# Antibody variants against PurS

The target is the phosphoribosylformylglycinamidine synthase subunit PurS from Alphaproteobacteria.

Target sequence: MTRILVTIKLKNGVHDPQAEAVHHALQDMGFGNVTSMTMGKQMVLDINEDDHDKAIKQAEEMCRQLLANTVLERFEAQVLL

Starting antibody Fv, numbered sequentially along each chain: VH: QVQLQESGPGLVKPSETLSLTCTVSGFPIRHHNWHWVRQAPGKGLEWLGVIAVNGNAMYNTPFTSRLTISVDTSKNQFSLKLSSVTAADTAVYYCARDDTGYLDHWGQGTLVTVSS VL: EIVLTQSPDFQSVTPKEKVTITCRASQSVDDYLHWYQQKPDQSPKLLIKHASTLMSGIPSRFSGSGSGTDFTLTINSLEAEDAATYYCQQDLYAEWTFGQGTKLEIK

Predicted structure:
Amino acid sequence: MTRILVTIKLKNGVHDPQAEAVHHALQDMGFGNVTSMTMGKQMVLDINEDDHDKAIKQAEEMCRQLLANTVLERFEAQVLL
Amino acid sequence: QVQLQESGPGLVKPSETLSLTCTVSGFPIRHHNWHWVRQAPGKGLEWLGVIAVNGNAMYNTPFTSRLTISVDTSKNQFSLKLSSVTAADTAVYYCARDDTGYLDHWGQGTLVTVSS
Amino acid sequence: EIVLTQSPDFQSVTPKEKVTITCRASQSVDDYLHWYQQKPDQSPKLLIKHASTLMSGIPSRFSGSGSGTDFTLTINSLEAEDAATYYCQQDLYAEWTFGQGTKLEIK
């Protein structure tokens, strides 16, 4: 059993309307010193695989097929523990 | 064991559409992103664009109005169409496999000449 | 948007010498910078990923360094087979870019 953290972020140069809207809302609430904001996703996977390298490769494949839009997003998979 | 092979016409007339296919063997196309890169004679490498197996694509900005990249998973192929070509589009065209931000396997390249 | 400028454009080199090629990005690309070798009439070949990680099967005389905007590819003891054009490429941005290339020829 291997626990994997998957982190997914937009690549640079890609607009994120949700992040822009949240950033604007923070400024309206009085946090005007926040000059920029980006958003990402994280998932924790418990994979029934004892080999860490194999578990990472499986998580990466899940990202390519489903978890990330790999054209617009960057993913990283790393073992927790 | 992974092999990529470009195919298509080597000569295209100005204003017509350049069409190429990359056939992937030894590896299922659905497991990576796939790129087209070109190289004009005596010049450097130029990134054209990328496609994921789900059909999502991104193109280098100068090509967004003329370039379409598509994938056919049943044939293990992806393809390029570049419309309204001029002599400036004469180049060797490469298909390549994206691992995680770099191109770890390349086709042999195919020269496409745009001439009357 | 992100311009990668290599130096030099061309260099005539002597076997056994140390050769250094630079790549400068117009904005930081962190360590998302990769190096390719293209021998005459061949497809490019990935040498180094993430600025400094040597790909399997690449001779140890090749090394890479740098982060942010300034990157270096080094060949510590040049061999005749290293006559090629070398390219850097970044993938920090969704639109990828290549450097213009550095051509090495043997004297």

Every structure and binding effect here is a computer prediction rather than a measurement.

1. The first mutant is heavy His32Arg/Ala57Lys. His32 only grazes target Arg64, and Ala57 only grazes target Val71. Predicted binding is improved, and this becomes the parent for further replacements. Arg32 forms a salt bridge with target Glu61 and lies against Arg64 despite their like charges, while heavy Thr100 gains a hydrogen bond to Arg64. Lys57 stays marginal, so the bridge is the likelier explanation, though neither replacement is tested alone.

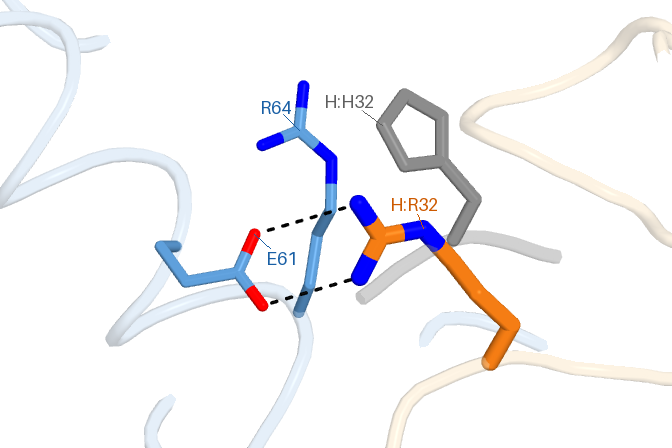
Heavy His32Arg with target Glu61 and Arg64, showing the old side chain in gray, the new one in orange and target residues in blue. Only one of the repeated predictions is pictured each time, with dashes for its possible hydrogen bonds; the text counts only contacts that most of the models share.

2. Heavy Thr100Phe is paired with light Tyr93Asn. The threonine hydrogen-bonds to target Arg64 and rests against Phe75, and the tyrosine contacts target Asn12. The predicted effect is strongly negative. Phe100 gives up both partners and meets target Thr70 instead, whereas Asn93 still reaches Asn12. A bulky ring may fit poorly where threonine sat, although the light replacement could contribute.

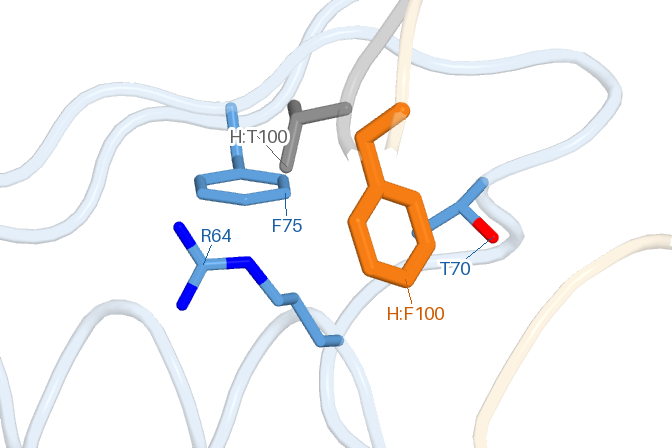
Heavy Thr100Phe with target Arg64, Thr70 and Phe75.

3. Light Leu92Ala shortens a residue that leans on target Asn12 and shares a backbone-to-backbone hydrogen bond with it. This is predicted to boost binding and is carried forward. The backbone bond survives, and light Asp91 gains a salt bridge to target Lys11, although light Ala94 loosens its hold on Lys11 and Asn12. Less bulk probably lets the loop settle into a better charge pairing.

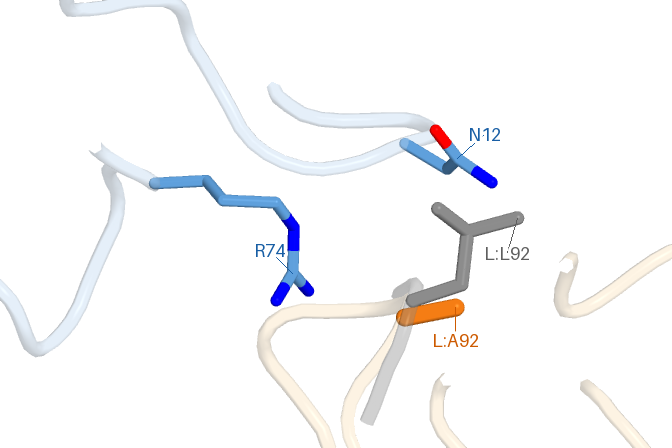
Light Leu92Ala with target Asn12 and Arg74.

4. Light Asp91Lys reverses the charge of a residue that makes salt bridges and backbone hydrogen bonds to target Lys11 and Arg74. Predicted binding is greatly reduced. The antibody can no longer be placed reliably on the target, so its new contacts are unknown. Putting a positive charge between two positive partners plausibly turns attraction into repulsion.

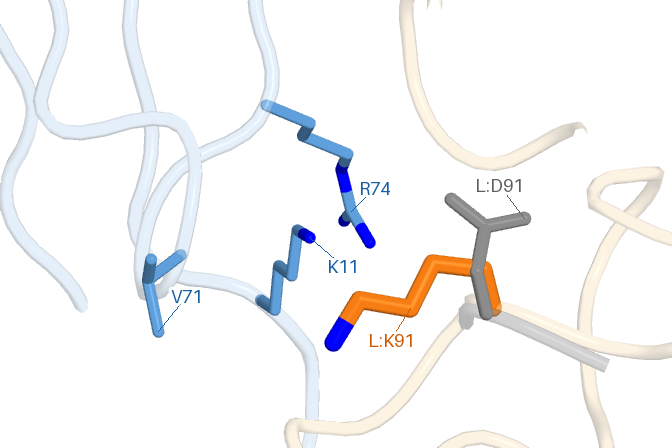
Light Asp91Lys with target Lys11, Val71 and Arg74.

5. Heavy Asn56Val removes an amide that hydrogen-bonds to target Asn69 and sits against both Asn69 and Val71. Predicted binding is essentially unchanged, and the parent stays. Valine loses the hydrogen bond but touches the same residues, plus target Leu72. The added nonpolar contact may offset the polar loss.

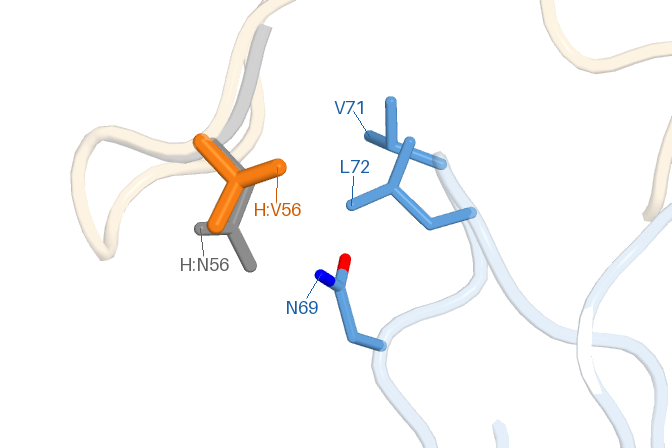
Heavy Asn56Val with target Asn69, Val71 and Leu72.

6. Light Tyr32Val/Trp96Leu replaces two aromatic residues. Tyr32 lies against target Arg74 and hydrogen-bonds to it, while Trp96 just brushes target Lys11. The mutant is inferior by the score. Val32 keeps contact without the hydrogen bond, Leu96 has no lasting partner, and light Asp91 loses its backbone bond to Arg74. One or both rings may help organize the site around that arginine.

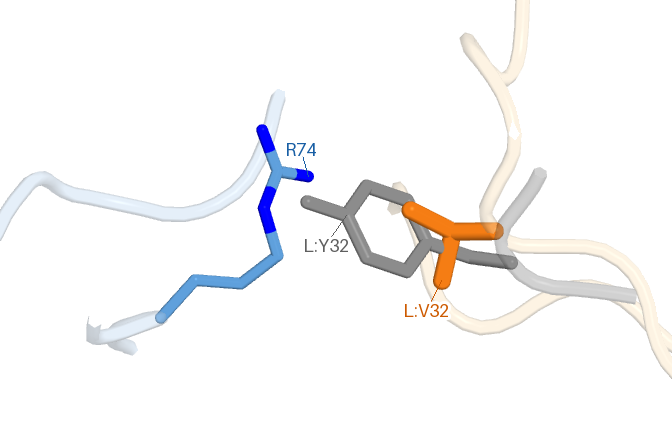
Light Tyr32Val with target Arg74.

7. Light Ser28Phe enlarges a residue that scarcely reaches target Asn12. The predicted effect is neutral, so the replacement is not kept. Phe28 makes a hydrogen bond to Asn12, but through its backbone, which suggests that the ring itself has little to do at this edge of the interface.

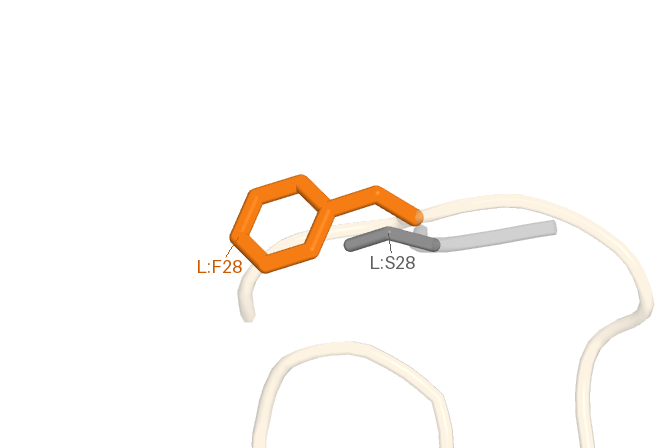
Light Ser28Phe, with no target residue near enough to be drawn.

8. Next comes light Ala92Glu/Ala94Ile. Ala92 shares a backbone bond with target Asn12, and Ala94 sits loosely near target Lys11, Asn12, Val14, Val71 and Leu72. The pair is predicted to diminish binding sharply. Glu92 gains a salt bridge to target Arg74 and Ile94 nestles against target Gly13, Val14 and Leu72, but light Asp91 loses its bridge to Lys11. The new contacts may come at the cost of a more valuable loop arrangement.

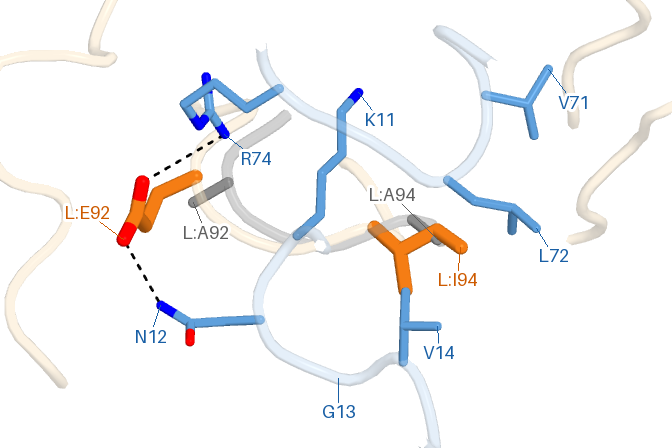
Light Ala92Glu/Ala94Ile with target residues including Lys11, Asn12, Val14, Leu72 and Arg74.

9. Heavy Arg32Gly accompanies light Ala94Arg. Arg32 bridges to target Glu61 and lies along Arg64, while Ala94 makes only glancing contacts. By the score, this mutant is far inferior. Gly32 has no stable contact, and heavy Thr100 loses its hydrogen bond to Arg64. Arg94 meets target Val14 and Leu72, nonpolar company for a charged group. Either that mismatch or the missing bridge could be responsible.

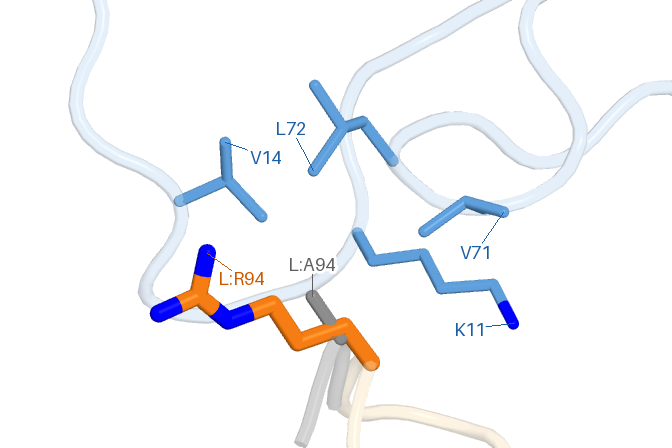
Light Ala94Arg with target Lys11, Val14, Val71 and Leu72.

10. Light Tyr32Asp/Ala94Thr changes the tyrosine that hydrogen-bonds to target Arg74, along with the loosely engaged alanine. Predicted binding is reduced. Light Asp32 and Asp30 both form salt bridges to Arg74, and Thr94 contacts target Lys11 and Leu72, but light Asp91 loses its bridge and backbone bond to Arg74. Where an acid sits seems to matter more than how many surround the arginine.

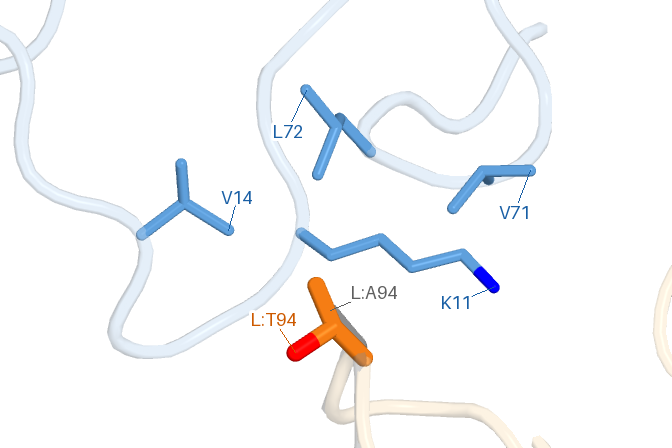
Light Ala94Thr with target Lys11, Val14, Val71 and Leu72.

11. Heavy Met58Tyr is combined with light Ala94His. Both old residues merely skim the target around Val71 and Leu72. The predicted effect is positive, making this the new parent. Tyr58 covers Val71 and Leu72 and hydrogen-bonds to target Asn69, taking over contacts from heavy Asn56. His94 rests on Leu72, and heavy Val53 now meets target Gln65. Rings appear to suit this nonpolar patch, though their separate contributions are unknown.

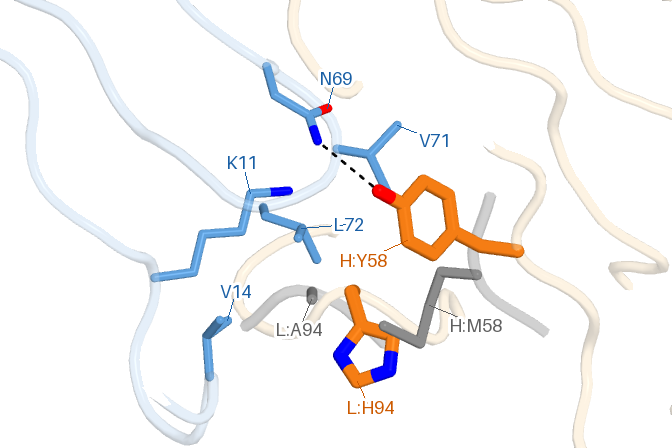
Heavy Met58Tyr and light Ala94His with target Lys11, Val14, Asn69, Val71 and Leu72.

12. Heavy Arg32Gly returns, now with light Asp91Tyr. In the parent, the arginine pairs with target Glu61, and the aspartate with target Lys11 and Arg74. Predicted binding is severely reduced. No dependable bound arrangement emerges, plausibly because both chains have lost a charged anchor.

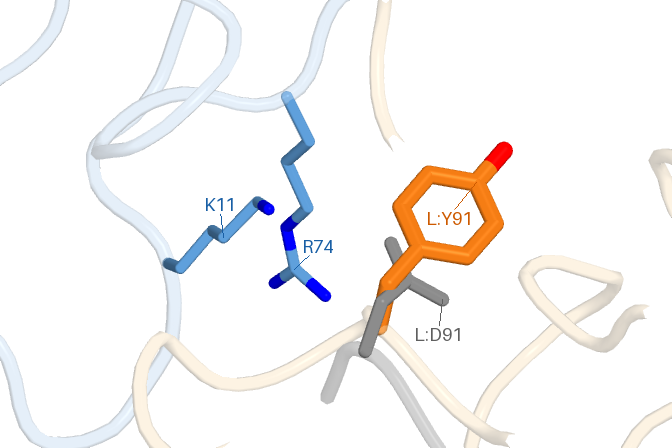
Light Asp91Tyr with target Lys11 and Arg74.

13. Heavy Val50Ile/Val53Pro alters valines that touch target Val71 and Gln65, respectively. The combination is predicted to diminish binding. Ile50 still reaches Val71, but Pro53 loses steady contact. Heavy Tyr58 also lets go of target Asn69 and Val71, while heavy Asn56 regains its bond to Asn69. The extra bulk or proline's rigid backbone may reshape this loop.

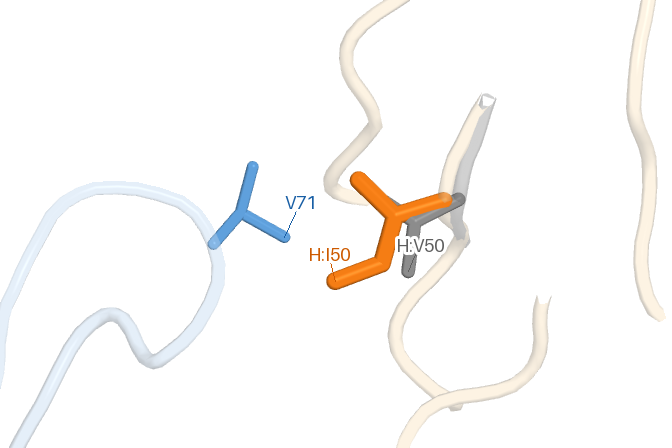
Heavy Val50Ile with target Val71, the parent overlaid on the mutant's pose.

14. In light Asp91Asn/Ala92Val, the aspartate bridging target Lys11 and Arg74 becomes a neutral amide, and an alanine that now only brushes the target grows larger. The predicted effect is strongly negative. Asn91 retains just a backbone bond to Lys11, Val92 stays peripheral, and light Tyr32 comes away from Arg74. Because asparagine nearly matches aspartate in shape, the lost charge is the likely cause, though valine may add to it.

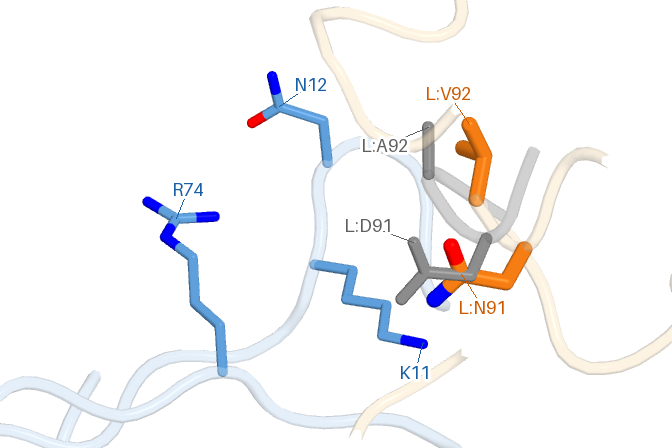
Light Asp91Asn/Ala92Val with target Lys11, Asn12 and Arg74.

15. Heavy Tyr58Leu comes with light Asp91Arg. The tyrosine engages target Asn69, Val71 and Leu72, and the aspartate holds target Lys11 and Arg74. This mutant is far inferior to the parent by the score. Its placement is too uncertain to read contacts from. Charge repulsion is a reasonable inference, as with lysine at light 91, and the leucine's effect cannot be separated out.

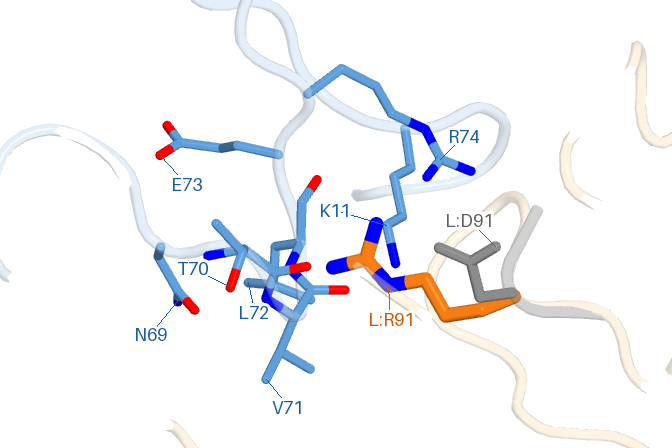
Light Asp91Arg overlaid on the parent's pose, with target Lys11 and Asn69 through Arg74.

16. Heavy Arg32Gln/Asp99Glu changes the salt-bridge partners of target Glu61 and Arg64, respectively. Predicted binding is much reduced. Both bridges disappear, the new side chains hardly reach Arg64, and heavy Thr100 loses its hydrogen bond there. Glutamine lacks the charge, while glutamate keeps its charge on a longer arm, so this helix may demand both the right charge and the right reach.

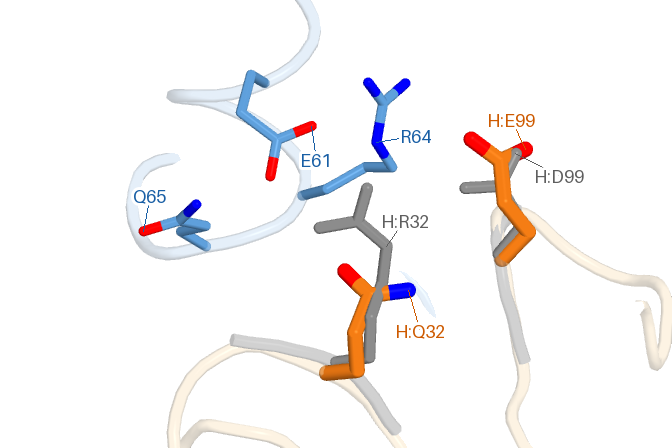
Heavy Arg32Gln/Asp99Glu with target Glu61, Arg64 and Gln65.

17. Heavy Thr100Val swaps a hydroxyl for a methyl in the residue that hydrogen-bonds to target Arg64 and touches Phe75. Predicted binding is about the same, and the parent is retained. Valine fits against both target residues without the hydrogen bond. Taken with the phenylalanine mutant, this suggests that a compact shape matters more here than the hydroxyl.

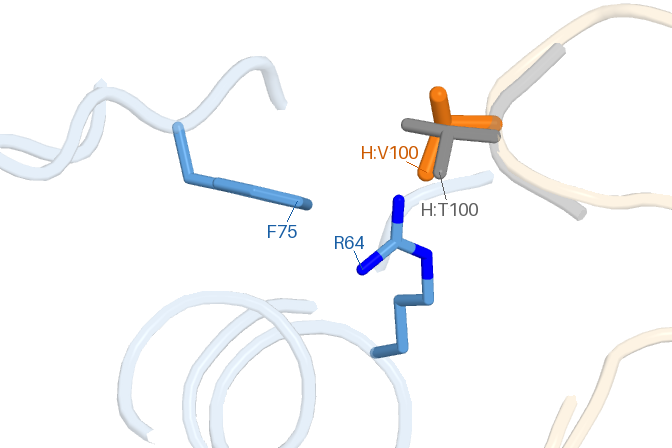
Heavy Thr100Val with target Arg64 and Phe75.

18. Heavy Gly55Arg is joined by light His94Ser. The glycine has no regular target partner, and the histidine rests on target Leu72. The predicted effect is negligible, and neither replacement is kept. Arg55 finds no partner either, and Ser94 makes only faint contacts. The histidine thus looks dispensable, hinting that heavy Tyr58 mattered more when the two arrived together.

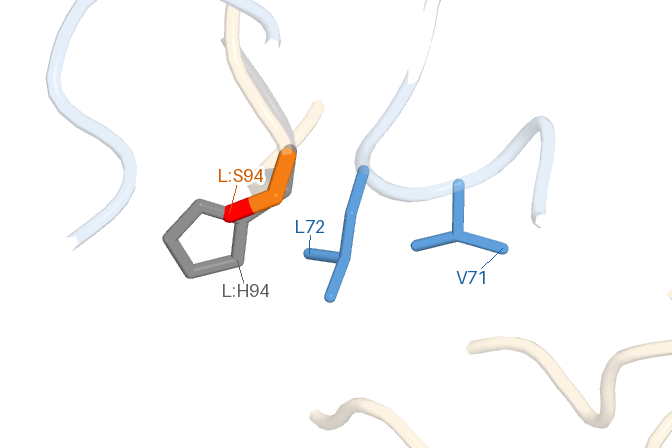
Light His94Ser with target Val71 and Leu72.

The best design is mutant 11, which carries heavy His32Arg/Ala57Lys/Met58Tyr and light Leu92Ala/Ala94His. Its predicted binding is greatly improved over the start, and its interface is modelled with confidence.

Final sequence: VH: QVQLQESGPGLVKPSETLSLTCTVSGFPIRHRNWHWVRQAPGKGLEWLGVIAVNGNKYYNTPFTSRLTISVDTSKNQFSLKLSSVTAADTAVYYCARDDTGYLDHWGQGTLVTVSS VL: EIVLTQSPDFQSVTPKEKVTITCRASQSVDDYLHWYQQKPDQSPKLLIKHASTLMSGIPSRFSGSGSGTDFTLTINSLEAEDAATYYCQQDAYHEWTFGQGTKLEIK

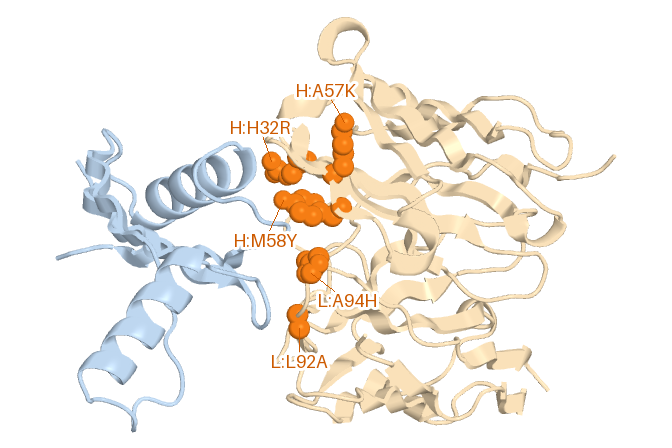
The whole final complex, with the target in pale blue, the antibody in pale orange and side chains that differ from the start as orange spheres.

Against this target, the predictions favor precisely placed charges. The clearest is aspartate at light 91, between target Lys11 and Arg74, since every mutant that replaces it fares far worse. Beside it, they prefer alanine to leucine at light 92 and appear to favor tyrosine at light 32. On the target helix, they favor arginine at heavy 32 facing Glu61 and aspartate at heavy 99 facing Arg64, although that evidence comes from paired replacements.

The nonpolar surfaces call for a close fit. The predictions favor tyrosine at heavy 58, covering target Val71 and Leu72 while bonding to Asn69, with valines kept at heavy 50 and 53. Heavy 100 suits a small branched residue, threonine or valine, against target Phe75. Light 28 and heavy 55 and 56 tolerate the replacements tried, and light 94 accepts histidine or serine. What the predictions argue against is neutralizing or reversing the charged anchors, probably also adding bulk at heavy 100 or light 92, and gaining new contacts at the expense of the salt bridges of light Asp91.